# Fitting a minibinder to a helical face of an acetyltransferase

This site posed a problem of mixed chemistry: hydrophobic side chains that favor burial lay among charged groups and backbone atoms that need water or a polar partner. The target was a GCN5-related N-acetyltransferase from Terriglobia, possibly a single domain of it, and the binder had 92 residues. All structures and outcomes were model predictions, so experiments might find different effects on binding.

Target sequence: MEIGFRKAQAEDLAFARNLYFETMRWMIERLFGWDQAREEAYFIGFFRLDEVRIITVDNRDVGWIQERLEGTSIDLGSLYVIPAMQRQGIGTQVLQMLLARARSQSKTITLAVVKINPALQLYARHGFRITHEDAYKFYMRADPRFPDKRTVG

Starting binder: ESKVTADVKIKDGKITVTIDKDGEKVTVTAPVKDKTIADLLQALADLFRRHGFKAEIYGRVLMVEVGDKAVYISVDESLEKPQAMVVPIEKN

In silico complex, binder last:
């Protein structure tokens, strides 16, 4: 199994949108209710094609990530994998690859995760710690140069 | 079912949006200089409304209803990288 990345192109917008809704709809419905126009607007509002890479496994499209460099920090806006490939460790391997790259560049990674999202546990296991929260999300940060062993910040 | 496409670009200090429904095109253009995203989207919404379209603003995104499709338009904070997305209007 070979995990790769390719730069997203305009034709990938539909794939990215559909996977986002498939993954997030149940959480959004539970917390806020579903309004199609609101959710379409929210998606296109945060989605930036030039920040997106498509995750491939054996040259097949299986997911996407969105990252933005903000100074010495990388904001991981999105990481999605299709249901057929879940539980095969793809999300874990991608996250490990991102952390390794951030370490080599002396950067931290930040993200936000909805409190009911199962991915919270994945992030916590990989050294992400909560820095603050709002009513619905935890905001997390990992510094892969200093793995969490009660080290100084 | 309508065939709807949308093109948005920023060039020479102007944003231009072209919506094509079944071969009939509507083009609107607004200046971007010294405008906030909110002002820009409001100007575009007003222009589309003058052409008879229903247009609504959701935060920093403009939505225009075109037949059985919705066209969503967004712009990044630098006002350089516009995006358009065309989706069917879902019915419950």
């Amino acid at each position: 199994m070979e995990i790769g990345f390719r730069k997203a192109q305009a034709e990938d917008l539909a794939f990215a949108r559909n996977l986002y809704f498939e993954t997030m709809r149940w959480m959004i419905e539970r917390l806020f209710g579903w309004d199609q126009a609101r959710e379409e607007a929210y998606f296109i509002g945060f989605f930036r094609l030039d920040e997106v890479r498509i995750i491939t496994v054996d040259n097949r499209d299986v997911g996407w990530i969105q990252e933005r460099l903000e100074g010495t920090s990388i904001d991981l806006g999105s990481l999605y994998v299709i249901p057929a490939m879940q539980r095969q460790g793809i999300g874990t391997q991608v996250l490990q690859m991102l952390l390794a790259r951030a370490r080599s560049q002396s950067k931290t990674i930040t993200l936000a995760v909805v409190k009911i999202n199962p991915a919270l546990q994945l992030y916590a296991r990989h050294g992400f710690r909560i820095t603050h929260e709002d009513a619905y999300k935890f905001y997390m940060r990992a510094d892969p140069r200093f793995p969490d062993k009660r080290t100084v910040g | 079912e309508s065939k709807v496409t949308a093109d948005v670009k920023i060039k020479d200090g102007k944003i231009t949006v072209t919506i094509d429904k079944d071969g009939e095109k509507v083009t609107v253009t607004a200046p971007v200089k010294d405008k906030t995203i909110a002002d820009l989207l409001q100007a575009l919404a007003d222009l589309f409304r003058r052409h008879g379209f229903k247009a609504e603003i959701y935060g920093r995104v403009l939505m225009v209803e075109v037949g059985d499709k919705a066209v969503y338009i967004s712009v990044d904070e630098s006002l350089e990288k516009p995006q358009a997305m065309v989706v069917p209007i879902e019915k419950n």

The binder began with Y58, V61 and Y72 lying along the target helix that carries A37, E40, A41 and I44. Binder M85 reached target L13, R17, E40, F43 and I44, with V87 alongside. Binder S74, K81 and Q83 made polar contacts around target R48. Each trial made swaps in the parent sequence, the best binder up to that point, and was compared with it.

## The helix face and the edge around target R48

Trial 1 swapped Y to W at position 72, D to Y at position 76 and E to D at position 90, and predicted affinity was lower. The larger ring added target A37 to its contacts, while Y76 and D90 kept their partners, target R48 and Q36. However, binder S74 lost its hydrogen bond to R48, and binder M85 left target E40. The added bulk may have unsettled these neighbors.

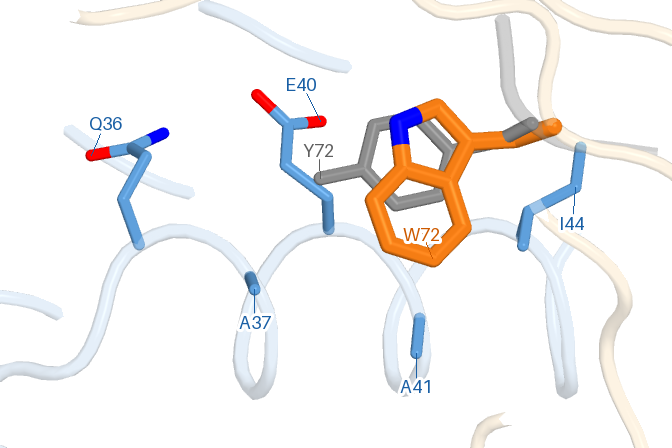
Y to W at position 72 near target A37, E40 and A41, with the old side chain gray, the new one orange and target residues blue. Only one of the repeated predictions is pictured each time, with dashes for its possible hydrogen bonds; the text counts only contacts that most of the models share.

In trial 2, with K to H at position 81 and Q to Y at position 83, computed binding went down sharply. No reliable complex emerged. Binder K81 had formed a salt bridge with target D50, and Q83 had hydrogen-bonded to the backbone of target F47 and L49. Histidine is short and usually neutral, and tyrosine lacks an amide, so either swap could have broken this arrangement.

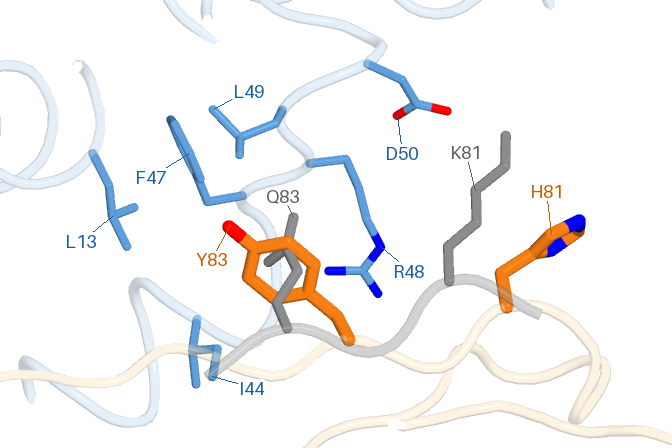
Q to Y at position 83 and K to H at position 81, beside target F47, R48, L49 and D50.

Trial 3 combined S to E at position 74 with V to I at position 75 and scored below the parent sequence. E74 formed a salt bridge with target R48 but gave up serine's hydrogen bond to the target I44 backbone, while I75 made no lasting contact. Binder Q83 traded its backbone bond with target L49 for one with I44. The new charge pair apparently did not repay the rearrangement.

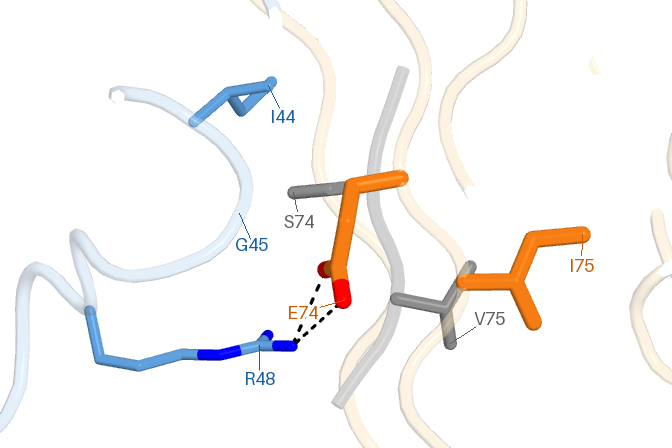
S to E at position 74 and V to I at position 75, near target I44, G45 and R48.

Trial 4 brought V to L at position 61, K to R at position 81 and E to F at position 90, and was far inferior by the score. Its placement on the target was uncertain. Arginine preserved the charge facing target D50, but leucine may have crowded target A41 and I44, where valine had rested. No single swap could be blamed.

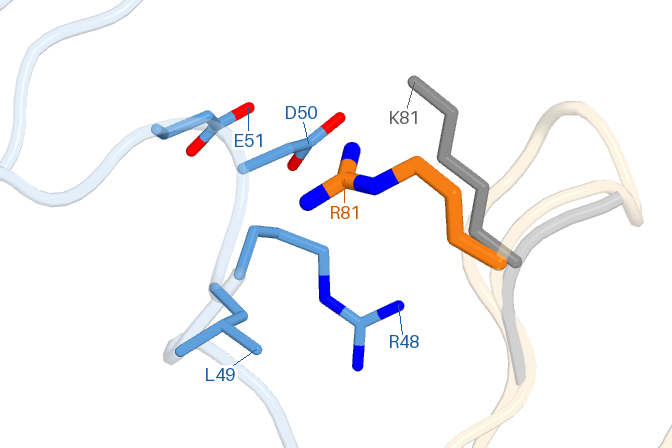
K to R at position 81, laid onto the earlier design's pose near target R48, L49 and D50.

Trial 5 paired S to E at position 74 with E to I at position 90, and predicted affinity was much lower. The model found no dependable binding arrangement. Both glutamate variants at position 74 thus fell behind, consistent with a preference for small serine beside target I44, though removing the polar partner of target Q36 might also have mattered.

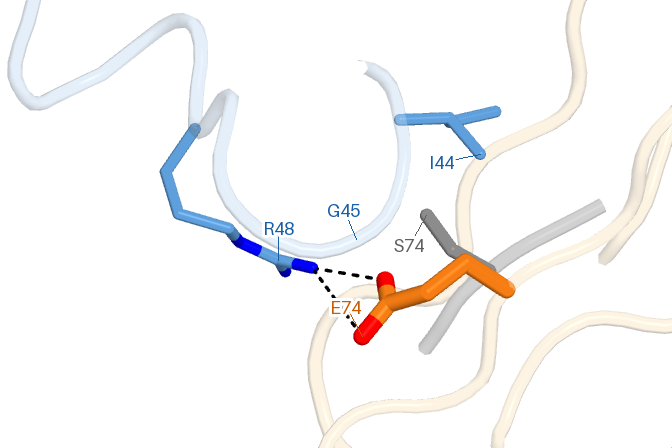
S to E at position 74, beside target I44, G45 and R48.

## The binder's loops and the patch around target F43

With D to G at position 34 and I to K at position 89, trial 6 scored above the parent sequence and replaced it. Neither loop position held a steady target contact before or after, so contacts did not explain the gain.

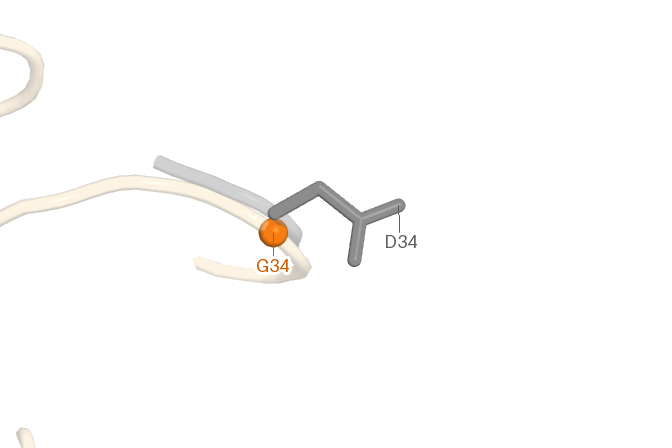
D to G at position 34, with no target residue close enough to draw.

Trial 7 swapped L to K at position 79, M to L at position 85 and E to P at position 90, a set computed to be strongly unfavorable. L85 retained target L13 and I44 but lost R17, E40 and F43. Binder S74 also let go of I44, and binder D76 of target R48. P90 added target A37 and E40, while K79 stayed out of contact. Branched leucine probably could not reach as far as slender, flexible methionine.

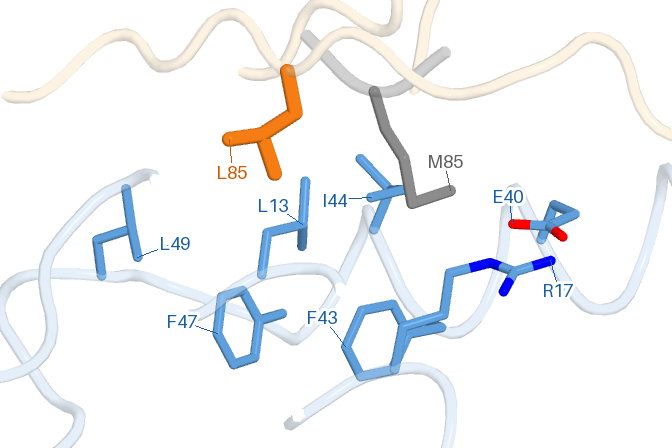
M to L at position 85, among target L13, R17, E40, F43 and I44.

Trial 8 used Y to F at position 72, L to K at position 79 and E to P at position 90, and computed binding went up. All three entered the parent sequence. F72 still lay against target E40 and A41, suggesting that the hydroxyl was dispensable. P90 touched target A37 as well as Q36 and may have stiffened its loop; K79 had no steady partner. The swaps shared with trial 7 were evidently tolerable, casting suspicion on that trial's leucine.

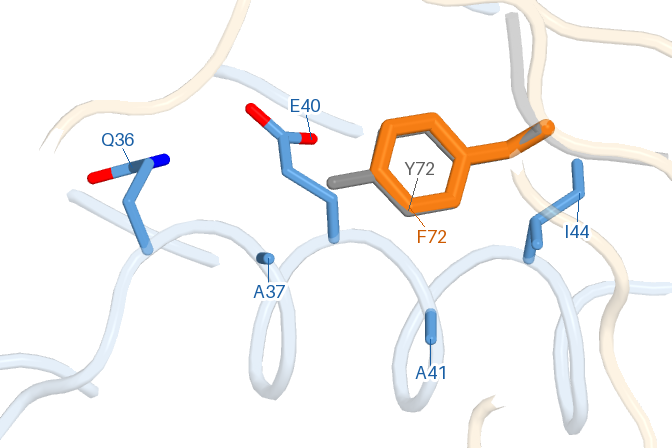
Y to F at position 72, near target A37, E40, A41 and I44.

Predicted affinity was lower in trial 9, which made K to L at position 81, M to L at position 85 and N to Q at position 92. L81 lay against target R48, L49 and D50 but could not form the salt bridge. L85 kept only target L13 and R17, binder Q83 slipped off R48, and Q92 lost asparagine's faint contact with target D35. Lost charge pairing and thinner packing were both plausible costs.

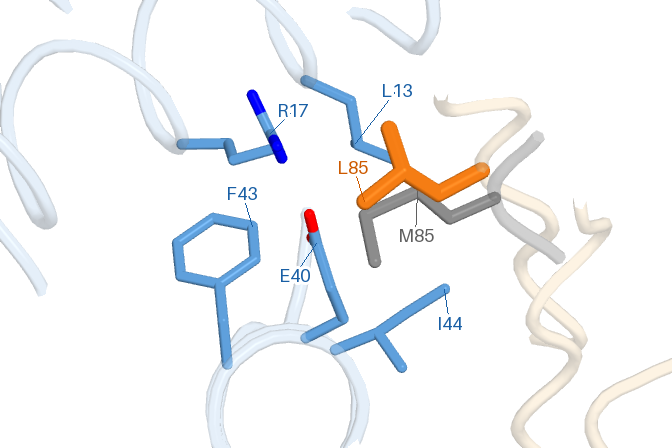
M to L at position 85, shown with target L13, R17, E40, F43 and I44.

## The aromatic contacts and the target's F47 to D50 segment

Trial 10 introduced D to W at position 76 and Q to W at position 83, and scored far below the parent sequence. The complex could not be modelled with confidence. Binder D76 had only grazed target R48, whereas Q83 had bonded to the backbone of target F47 and L49. A bulky indole probably could not reproduce those bonds.

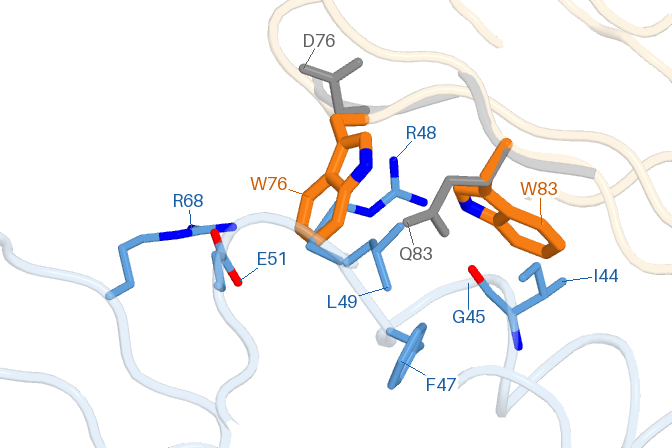
Q to W at position 83 and D to W at position 76, laid onto the earlier design's pose near target F47, R48 and L49.

After F to P at position 72 and D to E at position 76, trial 11 showed a steep drop in computed binding. Its docking was unresolved. Proline removed the ring covering target E40 and A41 and, lacking a backbone NH, may have disrupted the binder's strand. The longer acid near target R48 seemed the milder change.

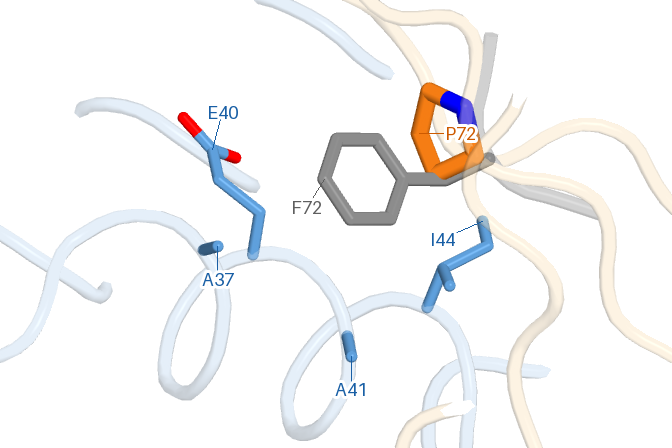
F to P at position 72, laid onto the earlier design's pose beside target E40 and A41.

Trial 12 made Y to W at position 58, S to Y at position 74 and A to D at position 84, and was markedly inferior by the score. No trustworthy interface remained to inspect. Tryptophan may have crowded target A37 and A41, tyrosine replaced the compact hydrogen-bonding partner of target I44 and R48, and aspartate added charge where alanine had brushed target L13.

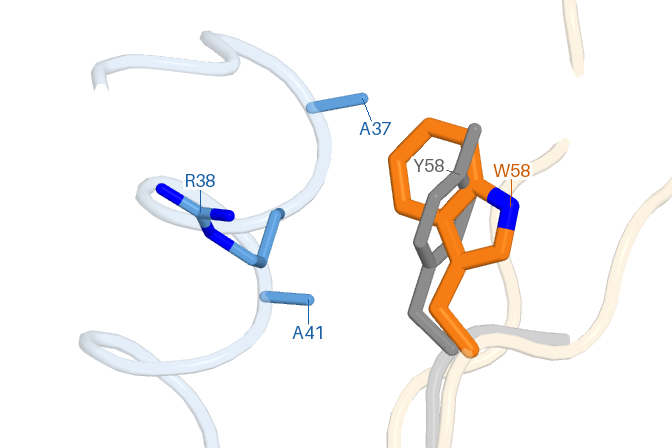
Y to W at position 58, laid onto the earlier design's pose near target A37, R38 and A41.

In trial 13, F to L at position 72, K to F at position 81 and K to R at position 91 were together computed to be highly unfavorable. The binder had no convincing placement. The swaps removed both the flat ring over target A41 and the charge facing target D50, either a possible cause; position 91 had held no steady contact.

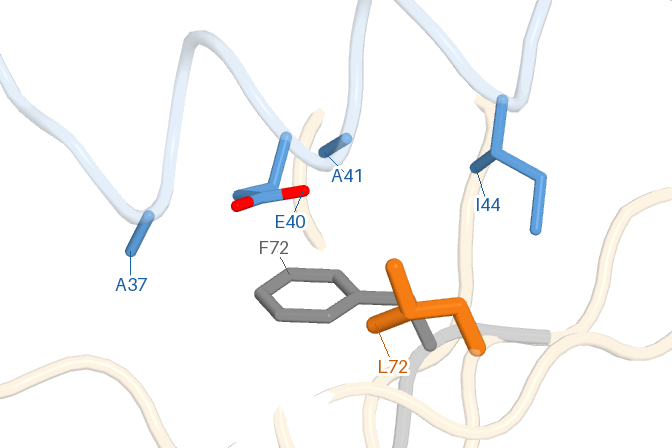
F to L at position 72, near target A37, E40, A41 and I44.

Trial 14 swapped K to I at position 81, Q to N at position 83 and V to T at position 87, and predicted affinity was far lower. Again the pose was unreliable. Isoleucine could not pair with target D50, and asparagine's shorter amide may have fallen short of the target backbone. Threonine also added polarity where valine had rested on target R17 and E40.

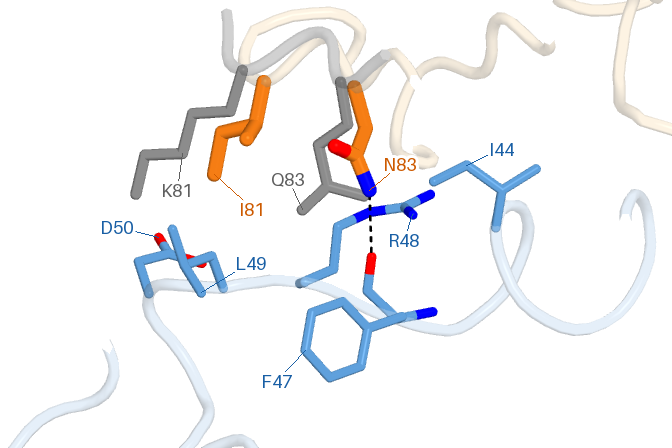
Q to N at position 83 and K to I at position 81, beside target F47, R48, L49 and D50.

## The binder's outer surface and strand 7

Trial 15, with R to K at position 50, E to K at position 56 and S to N at position 78, was superior by the score and became the parent sequence. None of these binder positions had a steady target contact in either form, leaving the improvement unexplained by the interface.

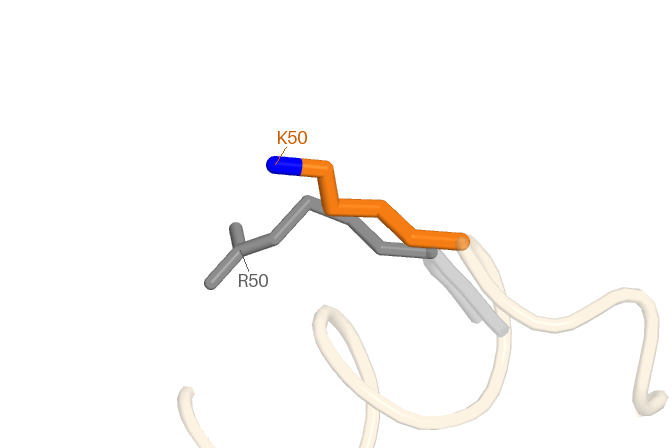
R to K at binder position 50, with no target residue near enough to show.

Trial 16 combined K to P at position 25, V to I at position 75 and M to L at position 85, and computed binding went down a long way. L85 lost target E40 and F43, although binder F72 and Q83 gained contact with target I44. Position 75 still only skimmed target R48. Proline, away from the target, may have added strain to its strand.

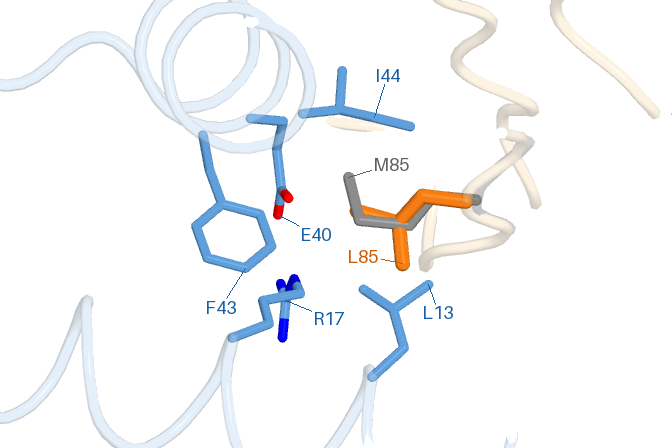
M to L at position 85, facing target L13, R17, E40, F43 and I44.

With K to N at position 3, V to T at position 32 and M to L at position 85, trial 17 scored far below the parent sequence. The first two positions stayed clear of the target. L85 held target L13, R17 and I44 but again missed E40 and F43.

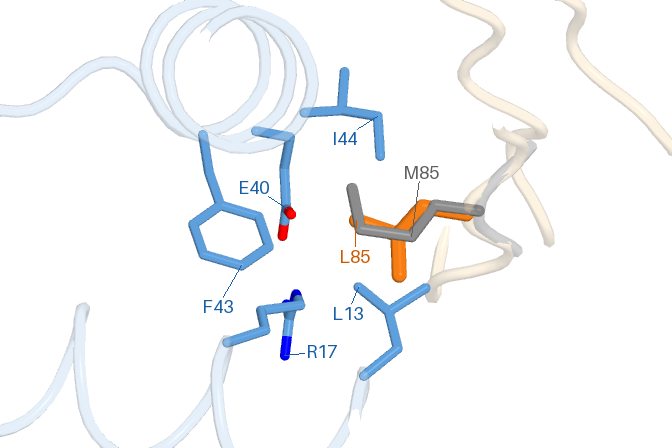
M to L at position 85, near target L13, R17, E40, F43 and I44.

Trial 18 made K to N at position 3, V to T at position 26 and M to L at position 85, and predicted affinity was lower. N3 and T26 had no steady target partners, and binder Q83 gained contact with target I44. Like every L85 variant, this one lost target E40 and F43 at that position. The repetition implicated leucine, although it was never tested alone and the penalty varied in size.

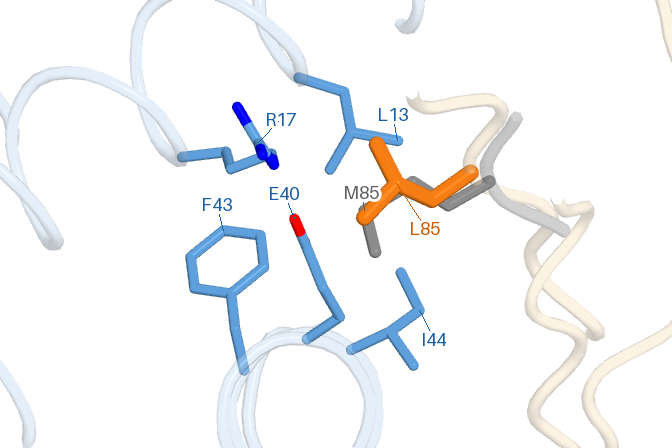
M to L at position 85, with target L13, R17, E40, F43 and I44 around it.

## The whole interface

The best design came from trial 15 and carried the swaps from trials 6, 8 and 15. It scored far above the starting binder, with a confidently predicted interface.

Final binder: ESKVTADVKIKDGKITVTIDKDGEKVTVTAPVKGKTIADLLQALADLFRKHGFKAKIYGRVLMVEVGDKAVFISVDENKEKPQAMVVPKPKN

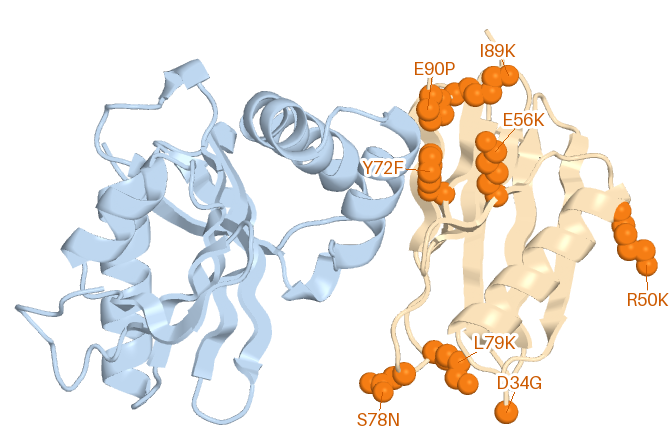
The final complex, with the target pale blue, the binder pale orange and side chains that differ from the start as orange spheres.

The predictions favored a long, flexible methionine at binder position 85, spanning target L13, R17, E40, F43 and I44, with V87 beside it. Along the target helix, they favored binder Y58 and F72 as flat rings over A41 and its neighbors, compact V61 against A41 and I44, and P90 beside Q36 and A37. The polar edge suited a small hydroxyl at binder position 74 for target I44 and R48, a glutamine amide at 83 for the F47 and L49 backbone, and a lysine at 81 for target D50.

Because swaps always came in groups, the cautions were inferences. The predictions argued against leucine at 85, proline within strands, larger side chains at 74 and 83, and loss of the positive charge at 81. They favored preserving those contacts while varying the binder's loops and outer surface.